A tyrosine flanked by isoleucine and glycine sits on a strand of thiamine phosphate synthase from an unclassified Vulcanisaeta, at the site addressed here by a 94-residue minibinder.

The target sequence, possibly one domain of the enzyme: MKLPKGIYGITDTSYTVKNHVDAARAFLEGGVRIVQYRRKEGSIRVMLEEARAIRRLCNEYGAVFIVDDRVDIAILSDADGVHVGLDDAPVDEIKRRFSGLVIGASASTVGEAVQGESWC

The starting binder: SALARWRELRDEFIFEVRLGRDRIDPNKRPAEPQPSPAAARARVTNKDAEIRRTLTELFEAATGRPVTVTARGGRITIDLGVPADAALIRELVQ

The predicted pose of the binder on its target:
Amino acid sequence: MKLPKGIYGITDTSYTVKNHVDAARAFLEGGVRIVQYRRKEGSIRVMLEEARAIRRLCNEYGAVFIVDDRVDIAILSDADGVHVGLDDAPVDEIKRRFSGLVIGASASTVGEAVQGESWC
Amino acid sequence: SALARWRELRDEFIFEVRLGRDRIDPNKRPAEPQPSPAAARARVTNKDAEIRRTLTELFEAATGRPVTVTARGGRITIDLGVPADAALIRELVQ
Repeated sequence: MKLPKGIYGITDTSYTVKNHVDAARAFLEGGVRIVQYRRKEGSIRVMLEEARAIRRLCNEYGAVFIVDDRVDIAILSDADGVHVGLDDAPVDEIKRRFSGLVIGASASTVGEAVQGESWC
Repeated sequence: SALARWRELRDEFIFEVRLGRDRIDPNKRPAEPQPSPAAARARVTNKDAEIRRTLTELFEAATGRPVTVTARGGRITIDLGVPADAALIRELVQ
């Protein structure tokens, strides 16, 4: 399964994110059906609590749940997918060990961008 | 129309929509998000520039406030600059 095209509601805000779960709820109430949990800083405990709450919300709305960057959080929260940098993650190894997880990898150079985003 | 154009685009790309927090100055334009290294290196095409203009006009008309849109390499990021608004989000999804 590829990461779908369309509207992703990103829980990280442009300034300060105080409540990622409330942001996810607002997206889902508005009709967004792809939610990406993105948090730059915080303890793993806090991230898991937030991600698991958002997982539950996404289940209620039949929405796809994606985690940004953190493969560990994606696995532990039962996310549908994870979005990583192509150069930053061993995508083949992750996919081999977690075959149900959809992995979106972004190109890191102009050459890679011309070839498009890679999917495994 | 801008709405018709939006509907053509929304299924072709990944649109990363972010919500802002409440602001002291609602007329201040949200800062552009820091691009990923890959996004920073991607070329901005004429199509990307057109998408940026079209969506900026659409979202600013819908919110009544400045918004920030970046478009590069088939990835579009939209910072609405306002708290969550389910009605606004609903318009975008319909």

At the outset, binder F13, F15 and V17 on the first strand pair through backbone hydrogen bonds with target G6, Y8 and I10, while the binder's third helix lies against target F27 and G30 to V32. All structures and substitution effects here come from computational prediction, not measurement. Each mutant is built from, and compared with, the best binder so far, called the incumbent.

## Position 14

What does I14→T do on the binder's first strand? It is predicted to weaken binding. Isoleucine rests against target Y8, whereas the mutant cannot be placed reliably on the target. Threonine keeps the branched shape that suits strands, so the likely loss is nonpolar surface against the ring.

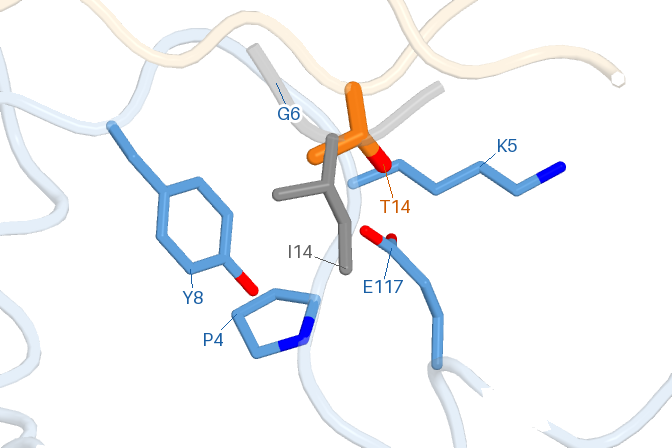
I14→T, with the old side chain gray, the new one orange, and target P4, K5, G6, Y8 and E117 blue. The close-ups each come from a single predicted structure, whose polar contacts are dashed; the description keeps to bonds found in a majority of the models.

## Positions 42 and 93

How does A42→I/V93→S, in the second and third helices, fare? The mutant underperforms in silico, with no dependable binding mode. Binder A42 has no consistent target contact, while V93 covers target G31 and V32. Polar serine may suit that patch poorly, but either substitution could be responsible.

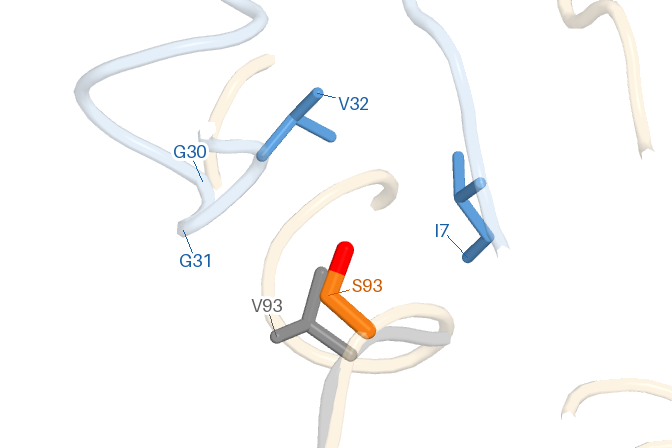
V93→S beside target I7, G30, G31 and V32.

## Positions 12 and 79

What follows from E12→P/D79→F, in the first helix and fourth strand? Predicted affinity is lower, and the binder's placement becomes uncertain. Binder E12 only grazes target K5, and D79 has no regular target partner. Proline might distort the backbone just before the pairing strand, though its effect cannot be separated from phenylalanine's.

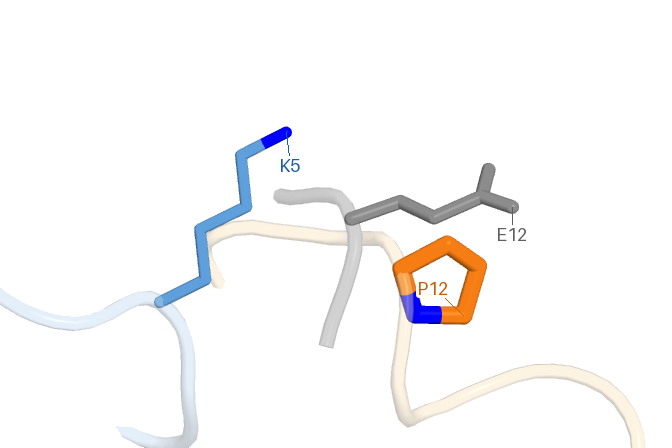
E12→P beside target K5.

## Position 84

Does A84→V, in a binder loop, make a difference? Predicted binding is about the same. Alanine brushes target A26, and the larger valine settles against it as the binder shifts. Closer nonpolar contact need not bring a net gain.

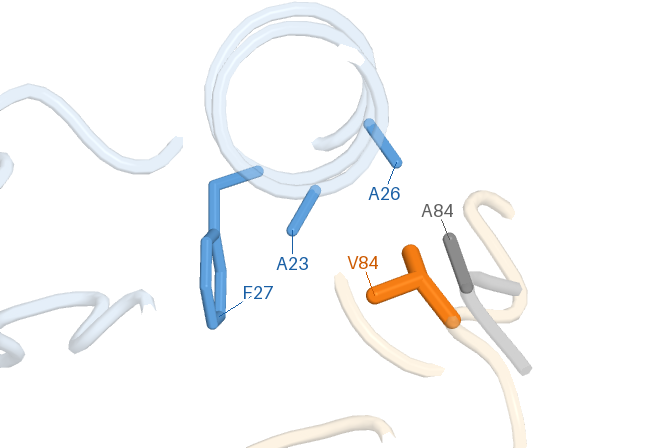
A84→V with target A23, A26 and F27.

## Position 38

What happens when A38→G removes a methyl group from the second helix? The mutant performs comparably in silico. Faint contacts with target A107 and S108 disappear, the binder moves, and its R21 leaves target Y15. These contacts appear dispensable.

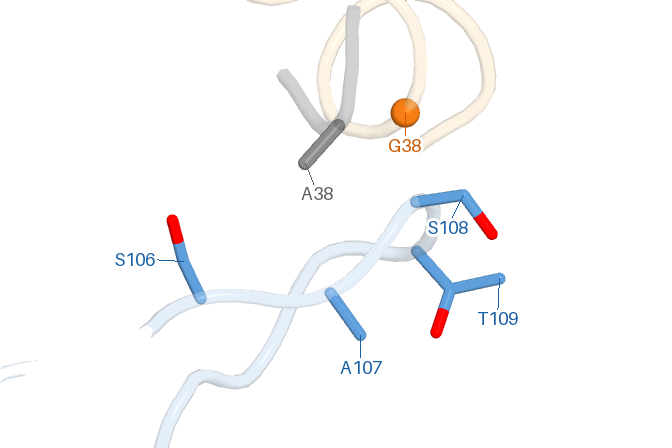
A38→G with target S106, A107, S108 and T109.

## Positions 23 and 79

How does R23→H/D79→N, on the second and fourth strands, compare? Predicted affinity hardly changes. Neither residue at binder position 23 engages the target consistently, while N79 meets target Y15 in a shifted arrangement. The starting design remains the incumbent.

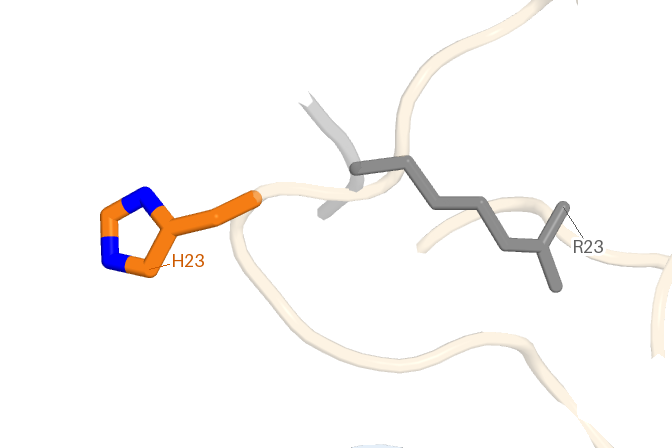
R23→H, with the old binder laid onto the new pose and no target residue close enough to draw.

## Position 21

What comes of reversing a loop charge with R21→E? The mutant is predicted to bind better and becomes the incumbent. Arginine leans on target Y15 but brings its positive charge near target K18. Glutamate only skims target T16 and K18, so relief of repulsion is a likelier explanation than new packing.

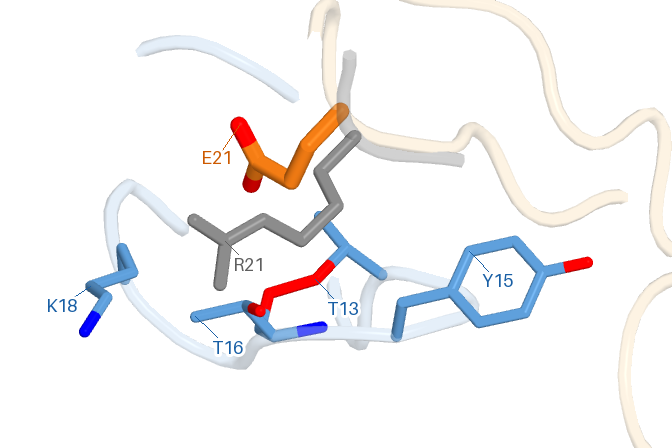
R21→E with target T13, Y15, T16 and K18.

## Position 29

What does R29→F do on the second strand? The modelled interface deteriorates sharply. Arginine makes just a glancing contact with target Y15, yet with phenylalanine no convincing complex emerges. That light contact does not explain so large a loss.

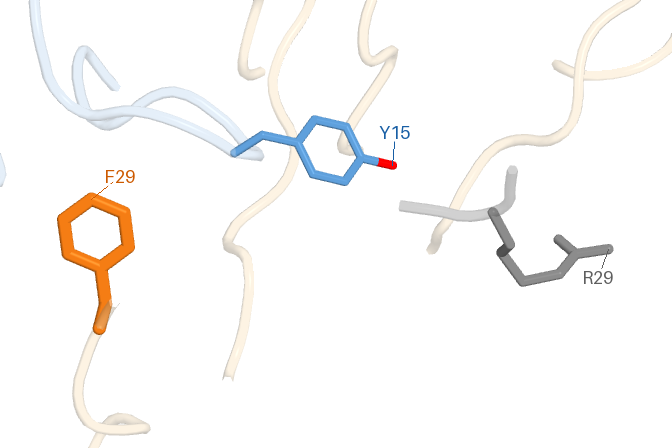
R29→F near target Y15, with the mutant laid onto the earlier design's pose.

## Position 43

How does the same exchange, R43→F, play out in the second helix? Predicted binding stays level. Arginine has no settled target contact, and phenylalanine just reaches target S108, a small polar residue that offers a ring little surface. Elsewhere, binder R10 loses its contact with target I7.

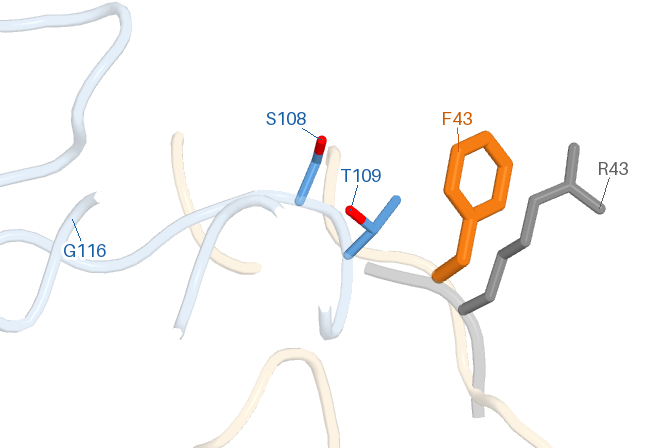
R43→F with target S108, T109 and G116.

## Position 37

What about P37→H, also in the second helix? It roughly matches the incumbent in silico. Unlike proline, histidine grazes target D88, and binder E21 now rests against target K18. Neither addition seems to contribute much.

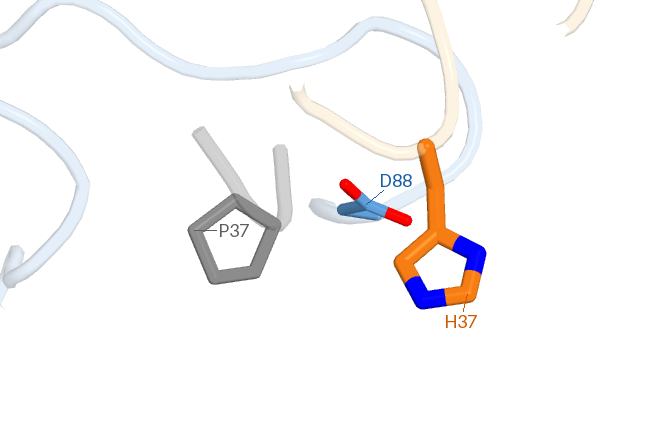
P37→H near target D88, with the old binder laid onto the new pose.

## Position 19

What is the effect of L19→Y on the first strand? The mutant is predicted to bind worse. Both side chains sit against target F27, but binder R10 parts from target I7, binder E16 loses its salt bridge to target R38, and binder R75 no longer crowds that same positive residue. The bulkier, more polar tyrosine may unsettle the wider fit.

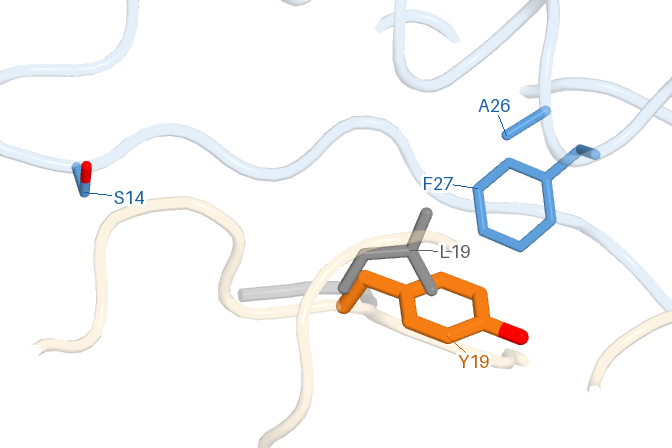
L19→Y with target S14, A26 and F27.

## Position 41

Does a charge reversal in the second helix, R41→E, matter? Predicted affinity is essentially unchanged. Although binder R41 meets target S108 in the starting design, it has no persistent contact in the incumbent, and neither does glutamate. Charge presumably counts for little without a nearby partner.

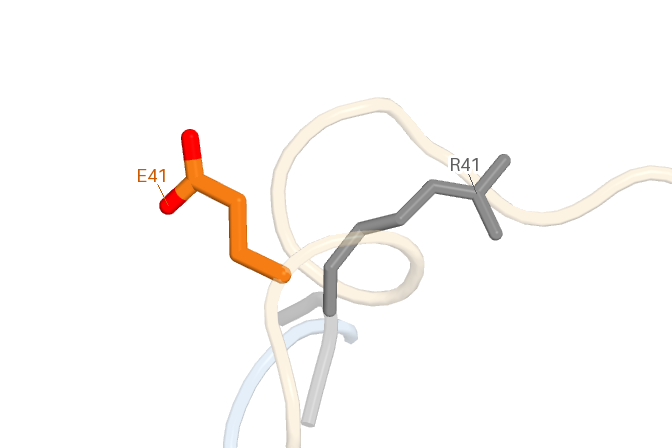
R41→E, with the old binder laid onto the new pose and no target residue within drawing range.

## Positions 26 and 28

What does P26→I/K28→Y do on the second strand? The modelled interface improves greatly, and both substitutions join E21 in the new incumbent. Neither position holds a target contact before or after, but the binder repositions. Its R10 gains a backbone hydrogen bond with target G6, the backbone of its D11 bonds to target K5, and its I14 reaches target L3. Meanwhile, binder W6 leaves target I7, and target R38 loses both its salt bridge to binder E16 and its like-charged neighbour, binder R75.

Isoleucine and tyrosine both suit strands, whereas proline lacks the backbone hydrogen used in strand pairing. The benefit may therefore arise through the binder's own fold, though neither substitution can be credited alone.

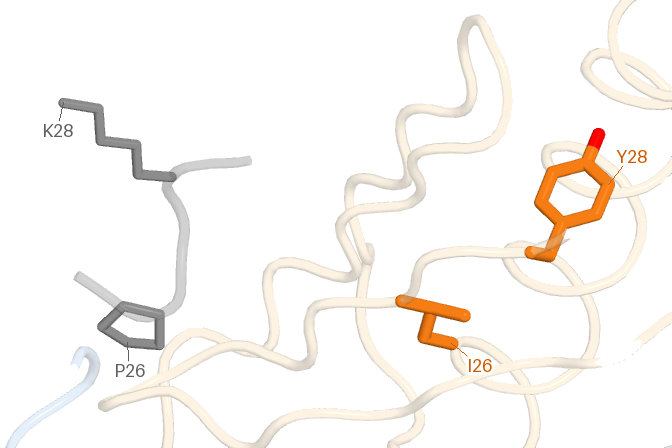
P26→I/K28→Y, with the old binder laid onto the new pose and no target residue near enough to show.

## Position 92

How does swapping isomers with L92→I affect the third helix? Computed binding is much the same. Leucine only brushes target I7 and isoleucine fits against it, but binder I14 and R18 lose contact with target L3 and Y15, respectively. Gain and losses may cancel.

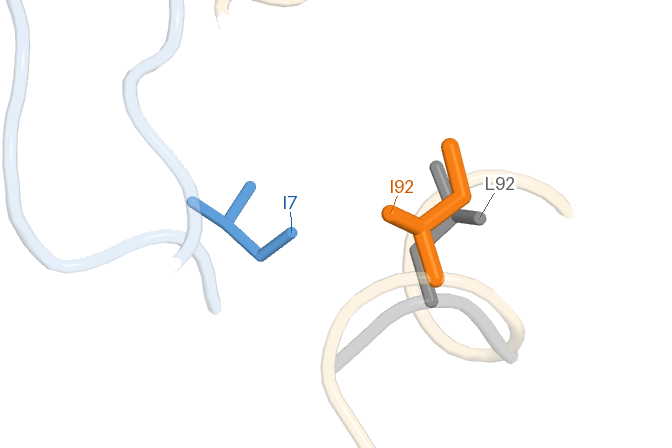
L92→I beside target I7.

## Positions 51 and 93

What if I51→V/V93→A trims the second and third helices? The mutant performs on a par with the incumbent in silico. Binder position 51 has no lasting target contact either way, while A93 keeps target G31 and V32 but gives up I7. Binder W6 regains target I7, binder F13 loses its hydrogen bond to target G6, and binder I14 leaves target L3. A smaller nonpolar residue seems tolerable at 93, at least in this pairing.

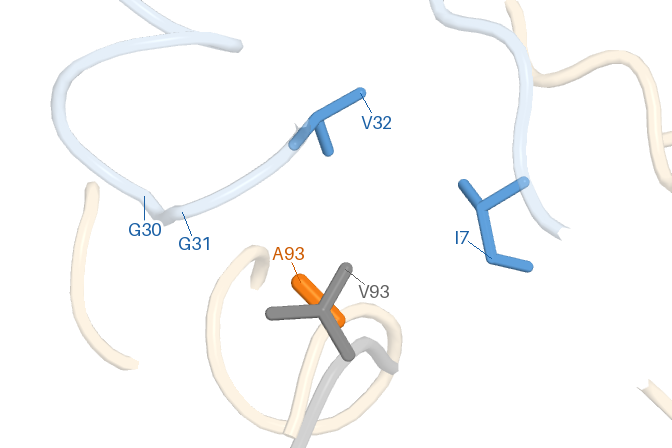
V93→A with target I7, G30, G31 and V32.

## Position 86

What does extra bulk from A86→L bring to the third helix? Predicted affinity holds steady. Both residues lie against target E29, whose charged tip offers leucine little. Binder E16 recovers its salt bridge to target R38 and binder R90 meets target G30, while binder I14 and E21 lose target L3 and V17, respectively.

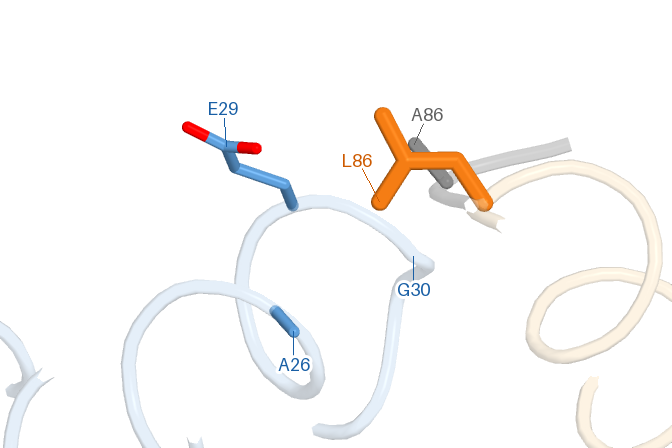
A86→L with target A26, E29 and G30.

## Position 16

How does E16→F fare on the pairing strand? The modelled interface is neither clearly better nor worse. Glutamate lies against target I10, and phenylalanine extends that contact to target Y8 and E117. The broader footprint brings no evident advantage, so the incumbent stays.

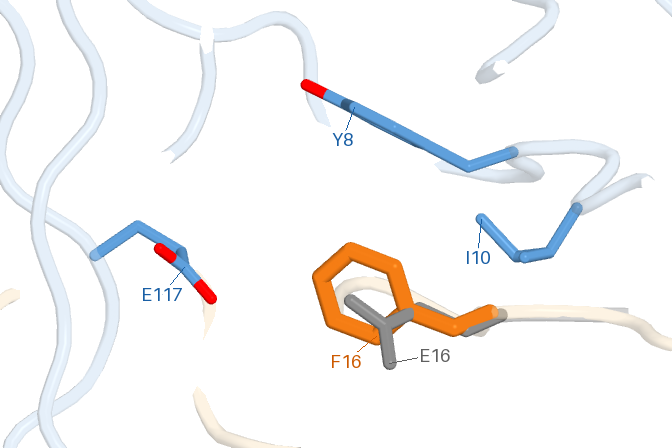
E16→F with target Y8, I10 and E117.

## The resulting design

The best design carries R21→E/P26→I/K28→Y and is predicted to bind far better than the start, in a confidently modelled complex.

Its sequence: SALARWRELRDEFIFEVRLGEDRIDINYRPAEPQPSPAAARARVTNKDAEIRRTLTELFEAATGRPVTVTARGGRITIDLGVPADAALIRELVQ

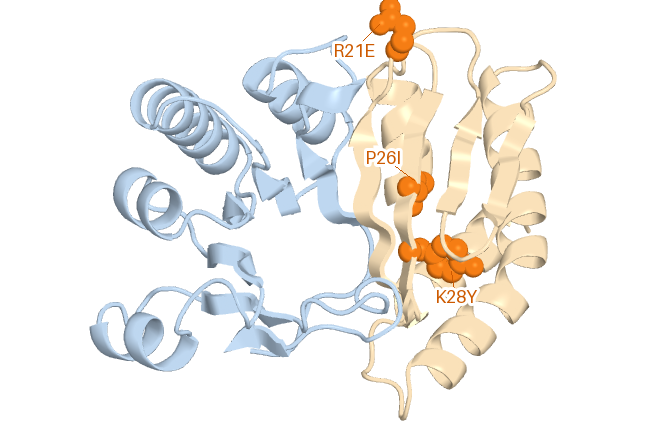
The final complex, with the target pale blue, the binder pale orange, and the side chains from R21→E/P26→I/K28→Y as orange spheres.

The predictions favor a binder whose strand, through F13, F15 and V17, pairs with the backbone of target G6, Y8 and I10. Nonpolar side chains support that pairing: binder I14 against target L3 and Y8, binder V17, L19 and I89 against target F27, and valine or perhaps alanine at binder 93 against target G31 and V32.

Around this core, the favored design has arginines at 18 and 29, forming salt bridges with target D12 and E117, and glutamate rather than arginine at 21, near target K18. Its second strand carries I26 and Y28 together, although neither holds the target directly.

The predictions argue against threonine at binder 14, tyrosine at 19 and especially phenylalanine at 29, as well as the pairs A42→I/V93→S and E12→P/D79→F. Simply adding nonpolar bulk at binder 16, 84 or 86 brings no predicted gain.